The target was a SinR family protein from Methylobacteriaceae.

Target sequence: MTIYLATFDMKAMSHDYAALYEHLQVIDAHQAQSSAWMIEAESTIIELSNHLLALMDKDDSLLIIEITKSTHWAATHLSEQTGEWLIKRRP

Starting nanobody (VHH), numbered sequentially along the chain: QVQLVESGGGLVRTGGSLRLSCAASGSDLSNSHFKWYRQAPGLQREWIATIFSDGSVAYASSVEGRFTGSRENEETVYLYLNNLEPEDTAVYYCEVFETDNVEYYWGQGTQVTVSS

Computed backbone of the complex, before any changes:
Amino acid sequence: MTIYLATFDMKAMSHDYAALYEHLQVIDAHQAQSSAWMIEAESTIIELSNHLLALMDKDDSLLIIEITKSTHWAATHLSEQTGEWLIKRRP
Amino acid sequence: QVQLVESGGGLVRTGGSLRLSCAASGSDLSNSHFKWYRQAPGLQREWIATIFSDGSVAYASSVEGRFTGSRENEETVYLYLNNLEPEDTAVYYCEVFETDNVEYYWGQGTQVTVSS
């Protein structure tokens, strides 16, 4: 399983993003911030990117970064669940 | 280059049904996704469904339960429009999201008109 941080910048006011959020919930992704999600998946980064983009508008922005065991991170004013999620999967 | 042709639009009464078709050609689309959009006069384009390369379908809330997407093969998808209402009147567009190059292709659309 690979860990990713995905961030969105949604620009289409008329696009219905409910299907995107439903997908993220189905795969048990963790919402770390309003537009930032942590994802554990079997997919490659490109496969994940293309799948998420298919649920988004063509003008939206998507950034995905892989989180490895050597990735350094820091968080301020996030929920305890966010830190716990990372520590459990990347102690 | 991918070329797309939508068909199956027409005039129907409220409560009626239509089947839209989208045929694509010009590239290997086995890993590509199809999307359906619609645009009514004076409104912004609205996403309504994505048909993934594996045949699974995601729907916009506005059409879930009434519209059904399906994929016959890598080049052809359908959209079944059921229980149509006047607010479904729009030009319906098919879009291919070509995943190898992250490119988007559109057809010219097919008109659906629902009379009261």

All structures and binding effects described here were inferred by computation, not observed in experiments.

## Step 1: V102R and Y104W

Both changes were in the binder's CDR3, where Val102 grazed target Asn50 and Leu53, and Tyr104 rested against target Lys58. The pair was superior by the score and became the parent sequence. Arg102 hydrogen-bonded to target Ser49 and Asn50, while Trp104 reached Leu53 as well as Lys58. Binder Phe97 lost its packing against target Ala54, as did binder Thr99 against Asn50. A long hydrogen-bond donor and a broader ring plausibly suited this partly polar, partly hydrophobic helix, though their contributions were not separated.

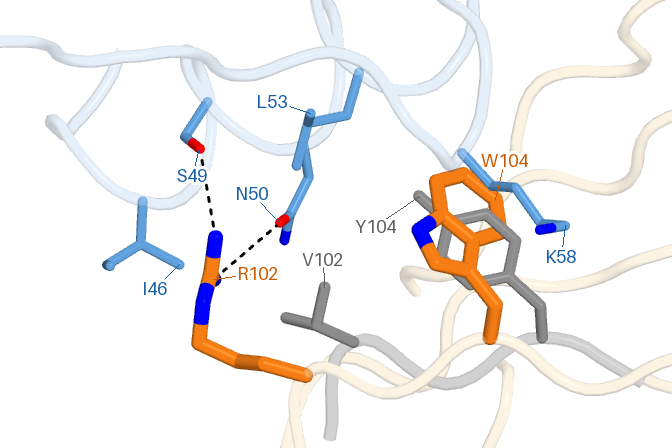
V102R and Y104W near target Ser49, Asn50, Leu53 and Lys58, with old side chains gray, new ones orange and target residues blue. Throughout, dashed lines are the polar contacts of just the one model drawn; a bond that most other predictions lack is treated as absent in the text.

## Step 2: H33S, F52L and R102V

In CDR1, His33 lay against target Asn50 and Ala54, and in CDR2, Phe52 covered target His51, Ala54 and Leu55. Binder Arg102 held its new bonds to Ser49 and Asn50. By the score this variant was far inferior, and no reliable bound arrangement was predicted. Shrinking all three side chains may have removed too much contact with the helix.

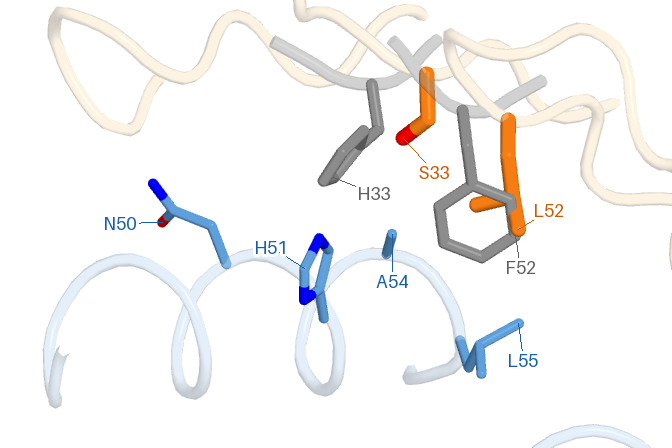
F52L and H33S beside target Asn50, His51, Ala54 and Leu55.

## Step 3: T99A

Thr99 in CDR3 made only glancing contact with target Asn50. The score was about level, so the parent sequence stayed. Ala99 touched Asn50 just as lightly, suggesting that the threonine hydroxyl contributed little here.

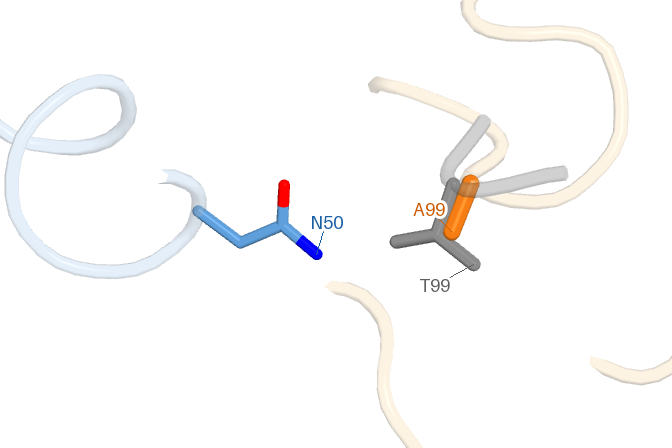
T99A next to target Asn50.

## Step 4: F52Y

This change added a hydroxyl to the CDR2 ring that sat on target His51, Ala54 and Leu55. The result was far inferior by the score, with no dependable model of the complex. As a lone change, it showed how sensitive position 52 was. The hydroxyl may have crowded the helix or been buried without a partner.

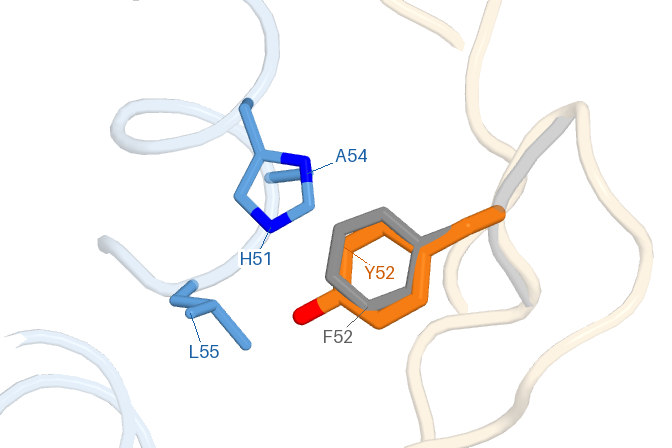
F52Y laid onto the parent's pose, with target His51, Ala54 and Leu55.

## Step 5: H33K and T50V

Binder His33 contacted target Asn50 and Ala54, while Thr50 in CDR2 packed against Ala54 and hydrogen-bonded to its backbone. The variant proved far inferior by the score and could not be placed confidently on the target. Trading a compact ring for a flexible, charged lysine was one possible cause, but neither change was tested alone.

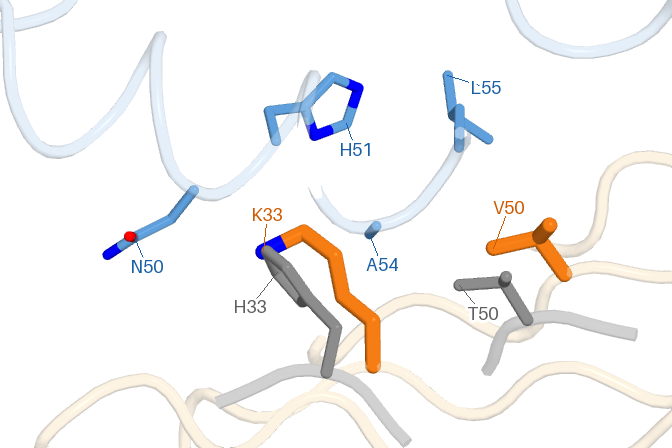
H33K and T50V near target Asn50, His51, Ala54 and Leu55.

## Step 6: F52S and T99V

Serine replaced the binder's Phe52 ring over target His51, Ala54 and Leu55, and valine replaced Thr99, which skimmed target Asn50. The score rated this pair far inferior, and no convincing complex emerged. Losing the aromatic surface seemed the likelier cause, since position 99 had already tolerated alanine.

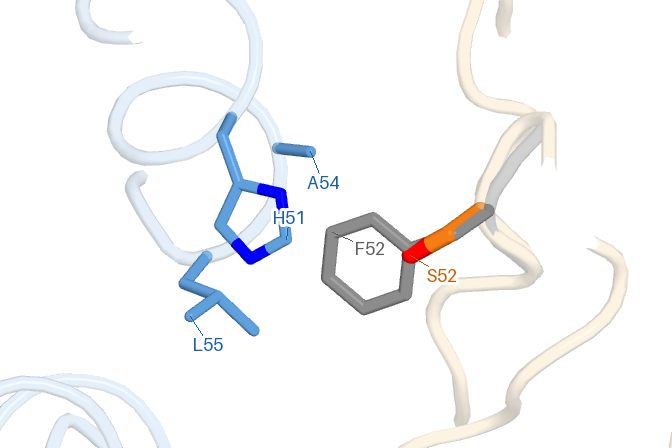
F52S laid onto the parent's pose, beside target His51, Ala54 and Leu55.

## Step 7: F97L

Phe97 in CDR3 leaned on target Asn50 and Leu53. Leucine came out roughly equal by the score and was not adopted at this step. It kept the packing against Leu53 but not Asn50, so a smaller hydrophobic side chain apparently could stand in for the ring.

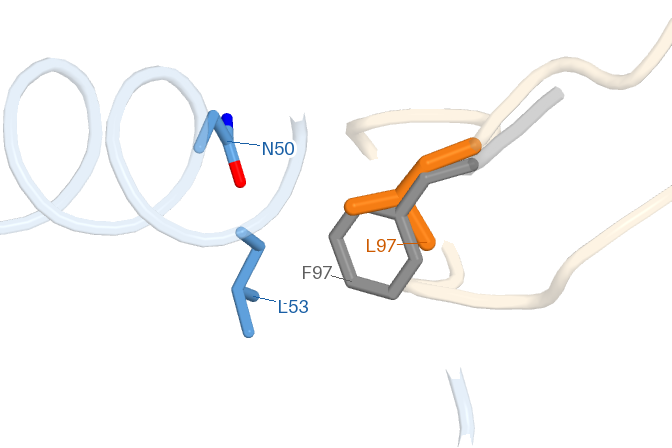
F97L with target Asn50 and Leu53.

## Step 8: A58L, F97I and R102Y

Ala58 in CDR2 was only just in contact with target Ala19 and Leu55. In CDR3, Phe97 lay on target Asn50 and Leu53, and Arg102 bonded to Ser49 and Asn50. Together the changes were far inferior by the score, leaving the binding mode uncertain. Extra bulk at 58, branching near the backbone at 97 or loss of the arginine's bonds could each have contributed.

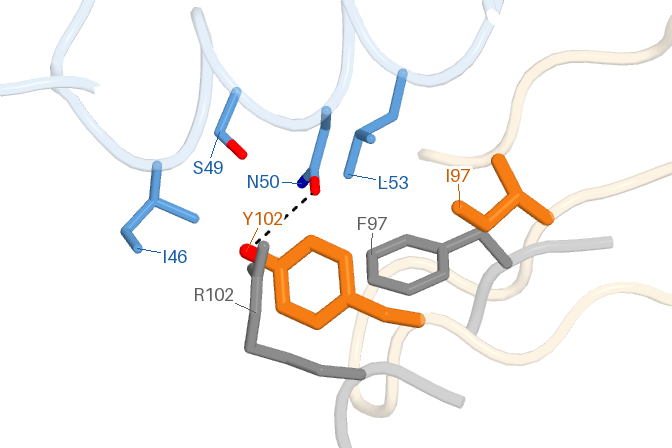
R102Y and F97I near target Ile46, Ser49, Asn50 and Leu53.

## Step 9: K35R, T50V and F97L

Lys35 in CDR1 touched target Ala54 and hydrogen-bonded to the Met56 backbone. Binder Thr50 packed against Ala54 and bonded to its backbone, and binder Phe97 met target Asn50 and Leu53. This combination was superior by the score and became the parent sequence.

Arg35 bonded to the backbones of both Ala54 and Met56, Val50 packed against Ala54 and Leu55, and Leu97 against Asn50. Framework Trp47 gained hydrogen bonds to target His15 and the Asp16 backbone in place of its packing on Asp16, and binder Thr99 settled against Asn50. Binder Phe52 and Trp104 lost their packing on Ala54 and Leu53, respectively.

Arginine's branched donor group suits the exposed carbonyls at a helix end, so it may have taken over the threonine's polar role while valine added hydrophobic contact. The changes were not separated, although F97L alone had been neutral.

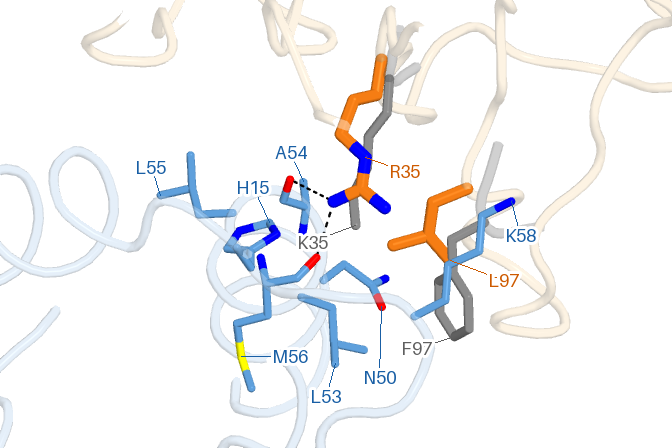
K35R and F97L among target Asn50, Leu53, Ala54 and Met56.

## Step 10: H33F, F52L and Y59Q

Binder His33 rested on target Asn50 and Ala54, and binder Phe52 on His51 and Leu55. Tyr59 in CDR2 brushed target Ala19. Against the new parent sequence, the variant was far inferior by the score and had no trustworthy bound structure. It shared F52L with step 2, which cast suspicion on losing that ring without clearing the other changes.

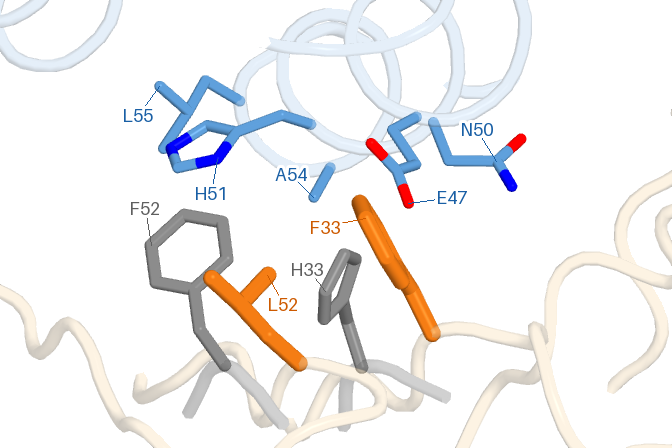
H33F and F52L beside target Asn50, His51, Ala54 and Leu55.

## Step 11: A58V

Binder Ala58 sat at the fringe of the interface, grazing target Ala19 and Leu55. Valine left the score essentially unchanged and was not kept. It touched the same residues just as faintly, while binder Phe52 regained packing on target Ala54. There seemed to be room for a little more bulk, but no reward for it.

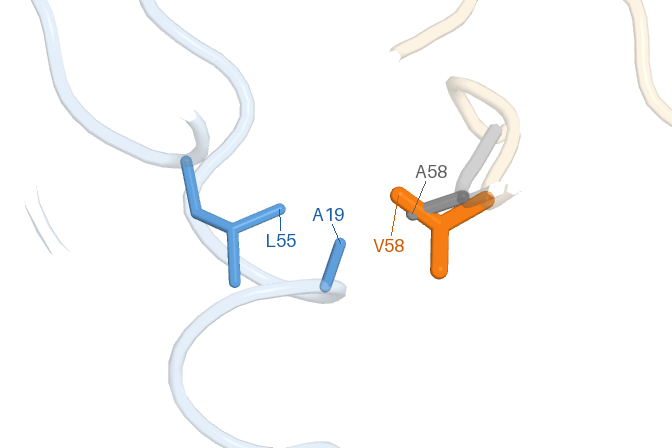
A58V near target Ala19 and Leu55.

## Step 12: Y59E

Binder Tyr59 had only marginal contact with target Ala19. By the score, glutamate was inferior. Glu59 kept that faint contact, but binder Trp47 lost its hydrogen bond to target His15. The effect may therefore have been indirect, with the tyrosine helping to position the neighboring framework.

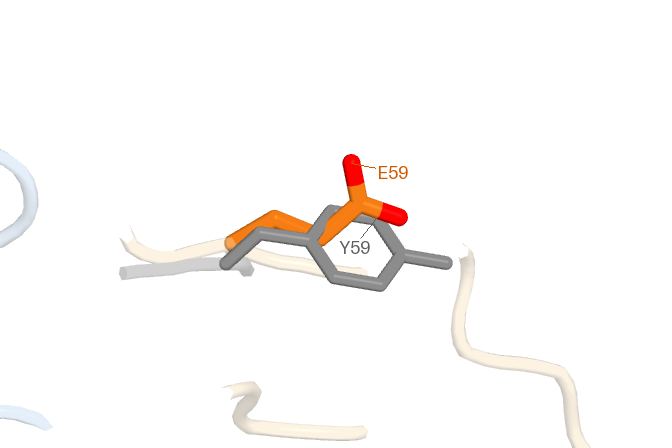
Y59E, with no target residue close enough to be drawn.

## Step 13: R35N, Y59H and L97R

Binder Arg35 bonded to the backbone of target Ala54 and Met56, binder Tyr59 skimmed Ala19, and binder Leu97 contacted Asn50. The score put this variant far below the parent sequence, and its placement on the target was unresolved. Asparagine was probably too short to replace the arginine, and a charge at 97 may have been costly beside hydrophobic target Leu53.

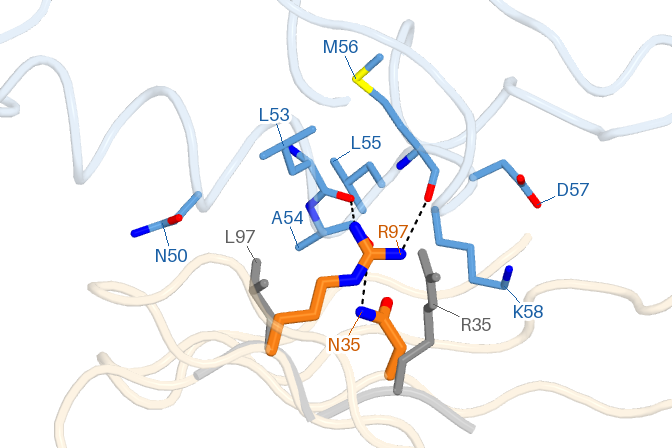
L97R and R35N near target Asn50, Leu53, Ala54 and Met56.

## Step 14: R35N, F52Y and T99S

These changes affected binder Arg35, bonded to the target backbone at Ala54 and Met56, along with Phe52 on target His51 and Leu55 and Thr99 on target Asn50. The outcome was far inferior by the score, without a credible pose. F52Y alone had been enough to do this to an earlier parent, so little could be learned about the other changes.

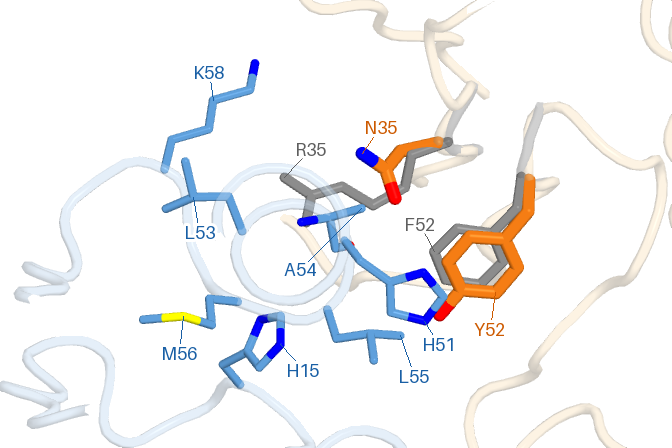
R35N and F52Y laid onto the parent's pose, with target His51, Ala54, Leu55 and Met56.

## Step 15: T99A

Binder Thr99 had been packed against target Asn50 since step 9. Alanine was superior by the score and entered the parent sequence. Ala99 hydrogen-bonded to Asn50 through its own backbone, perhaps because the smaller side chain let the loop approach more closely. The same change had been neutral in step 3, so its value apparently depended on the surrounding residues.

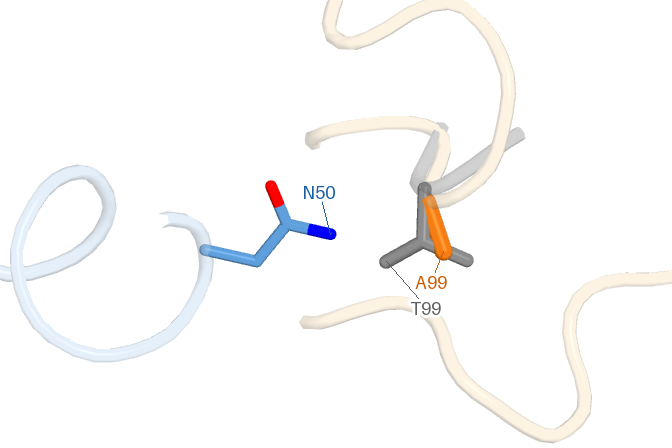
T99A beside target Asn50.

## Step 16: V50E and R102I

Binder Val50 lay against target Ala54 and Leu55, and binder Arg102 now bonded to target Ser49. The pair was far inferior by the score and yielded no reliable complex. Glutamate would have put a charge against a hydrophobic patch, and isoleucine's side chain could not hydrogen-bond to the serine. Either might have been responsible.

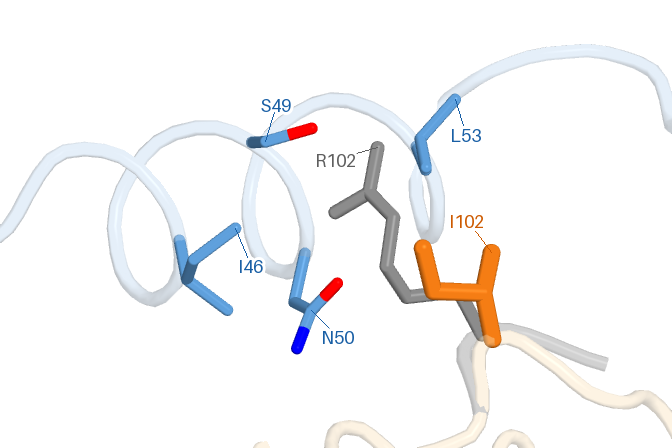
R102I laid onto the parent's pose, near target Ile46, Ser49, Asn50 and Leu53.

## Step 17: W104Y

Binder Trp104, by now packed against target Ala54 and Lys58, was returned to tyrosine. The reversion was inferior by the score. Tyr104 kept only Lys58, binder Trp47 lost its bonds to target His15 and Asp16, and binder Val50 lost Leu55, although binder Arg35 and Phe52 gained packing on Ala54. The larger ring seemed to help seat the whole nanobody.

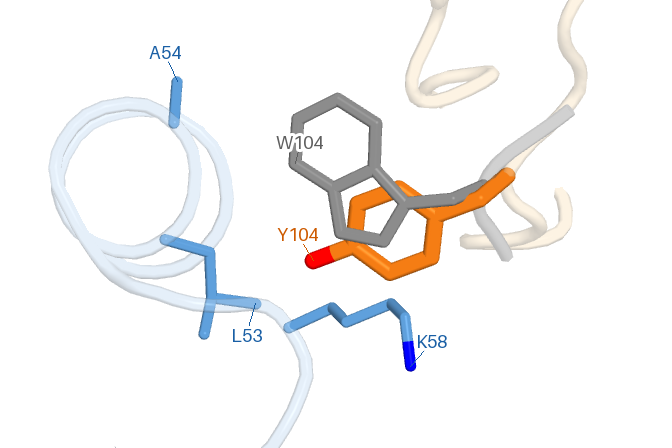
W104Y with target Leu53, Ala54 and Lys58.

## Step 18: F52Y and L97F

Binder Phe52 covered target His51 and Leu55, while binder Leu97 met Asn50 and Leu53. By the score the variant was far inferior, and no bound geometry could be assigned with confidence. Tyrosine at 52 was the likelier cause, given step 4 and the presence of Phe97 in earlier parents.

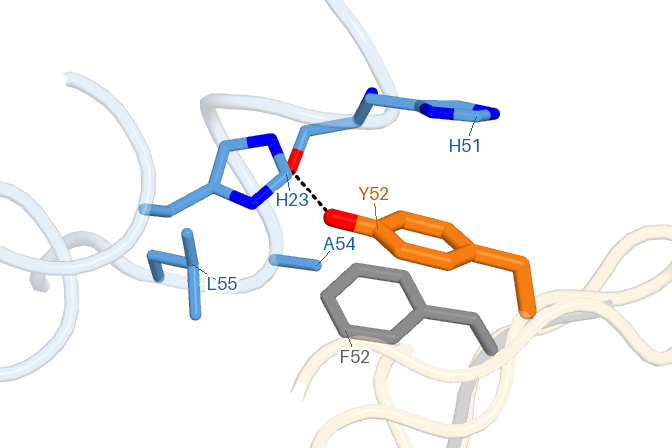
F52Y near target His23, His51, Ala54 and Leu55.

## The final design and what the predictions favor

The best design came from step 15 and carried K35R, T50V, F97L, T99A, V102R and Y104W. It was far superior to the starting nanobody by the score, and its interface was predicted with confidence.

Final sequence: QVQLVESGGGLVRTGGSLRLSCAASGSDLSNSHFRWYRQAPGLQREWIAVIFSDGSVAYASSVEGRFTGSRENEETVYLYLNNLEPEDTAVYYCEVLEADNREWYWGQGTQVTVSS

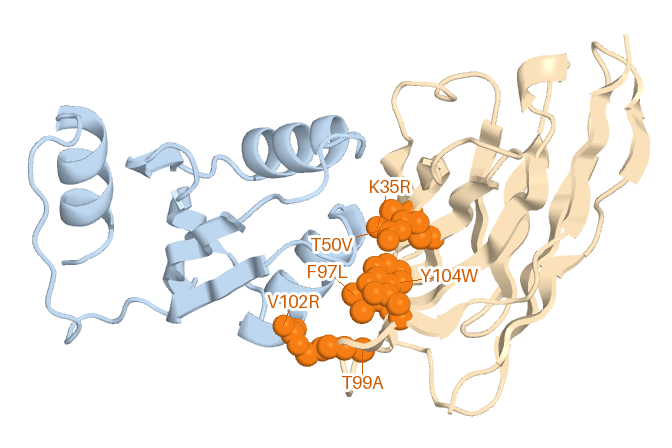
The final complex, with the target pale blue, the binder pale orange and side chains that differ from the start as orange spheres.

The predictions favor a binder that covers the target helix from Ser49 to Leu55 with close-fitting, mostly hydrophobic side chains and places hydrogen-bond donors at either end. On the binder, that means phenylalanine at 52 over target His51 and Leu55, a small uncharged residue such as valine at 50, leucine or possibly phenylalanine at 97, and tryptophan at 104. Arginine at 35 reaches the target backbone at Ala54 and Met56, arginine at 102 reaches Ser49, and alanine at 99 suits a backbone bond to Asn50 in this setting.

Binder His33 also appears worth keeping, though it was only changed alongside other residues. Further modelled support came from binder positions that were never varied: Gln44, Trp47 and Ser61 bonded to the target's Ser14 to Asp16 loop, and Glu95 formed a salt bridge with target Lys58.

The clearest thing to avoid is replacing binder Phe52, since every variant that did so was far inferior, even with tyrosine alone. The predictions also disfavor glutamate at 59 and tyrosine at 104. Charges at 50 or 97, a short side chain at 35 and loss of Arg102 look risky too, but that evidence came only from combined changes.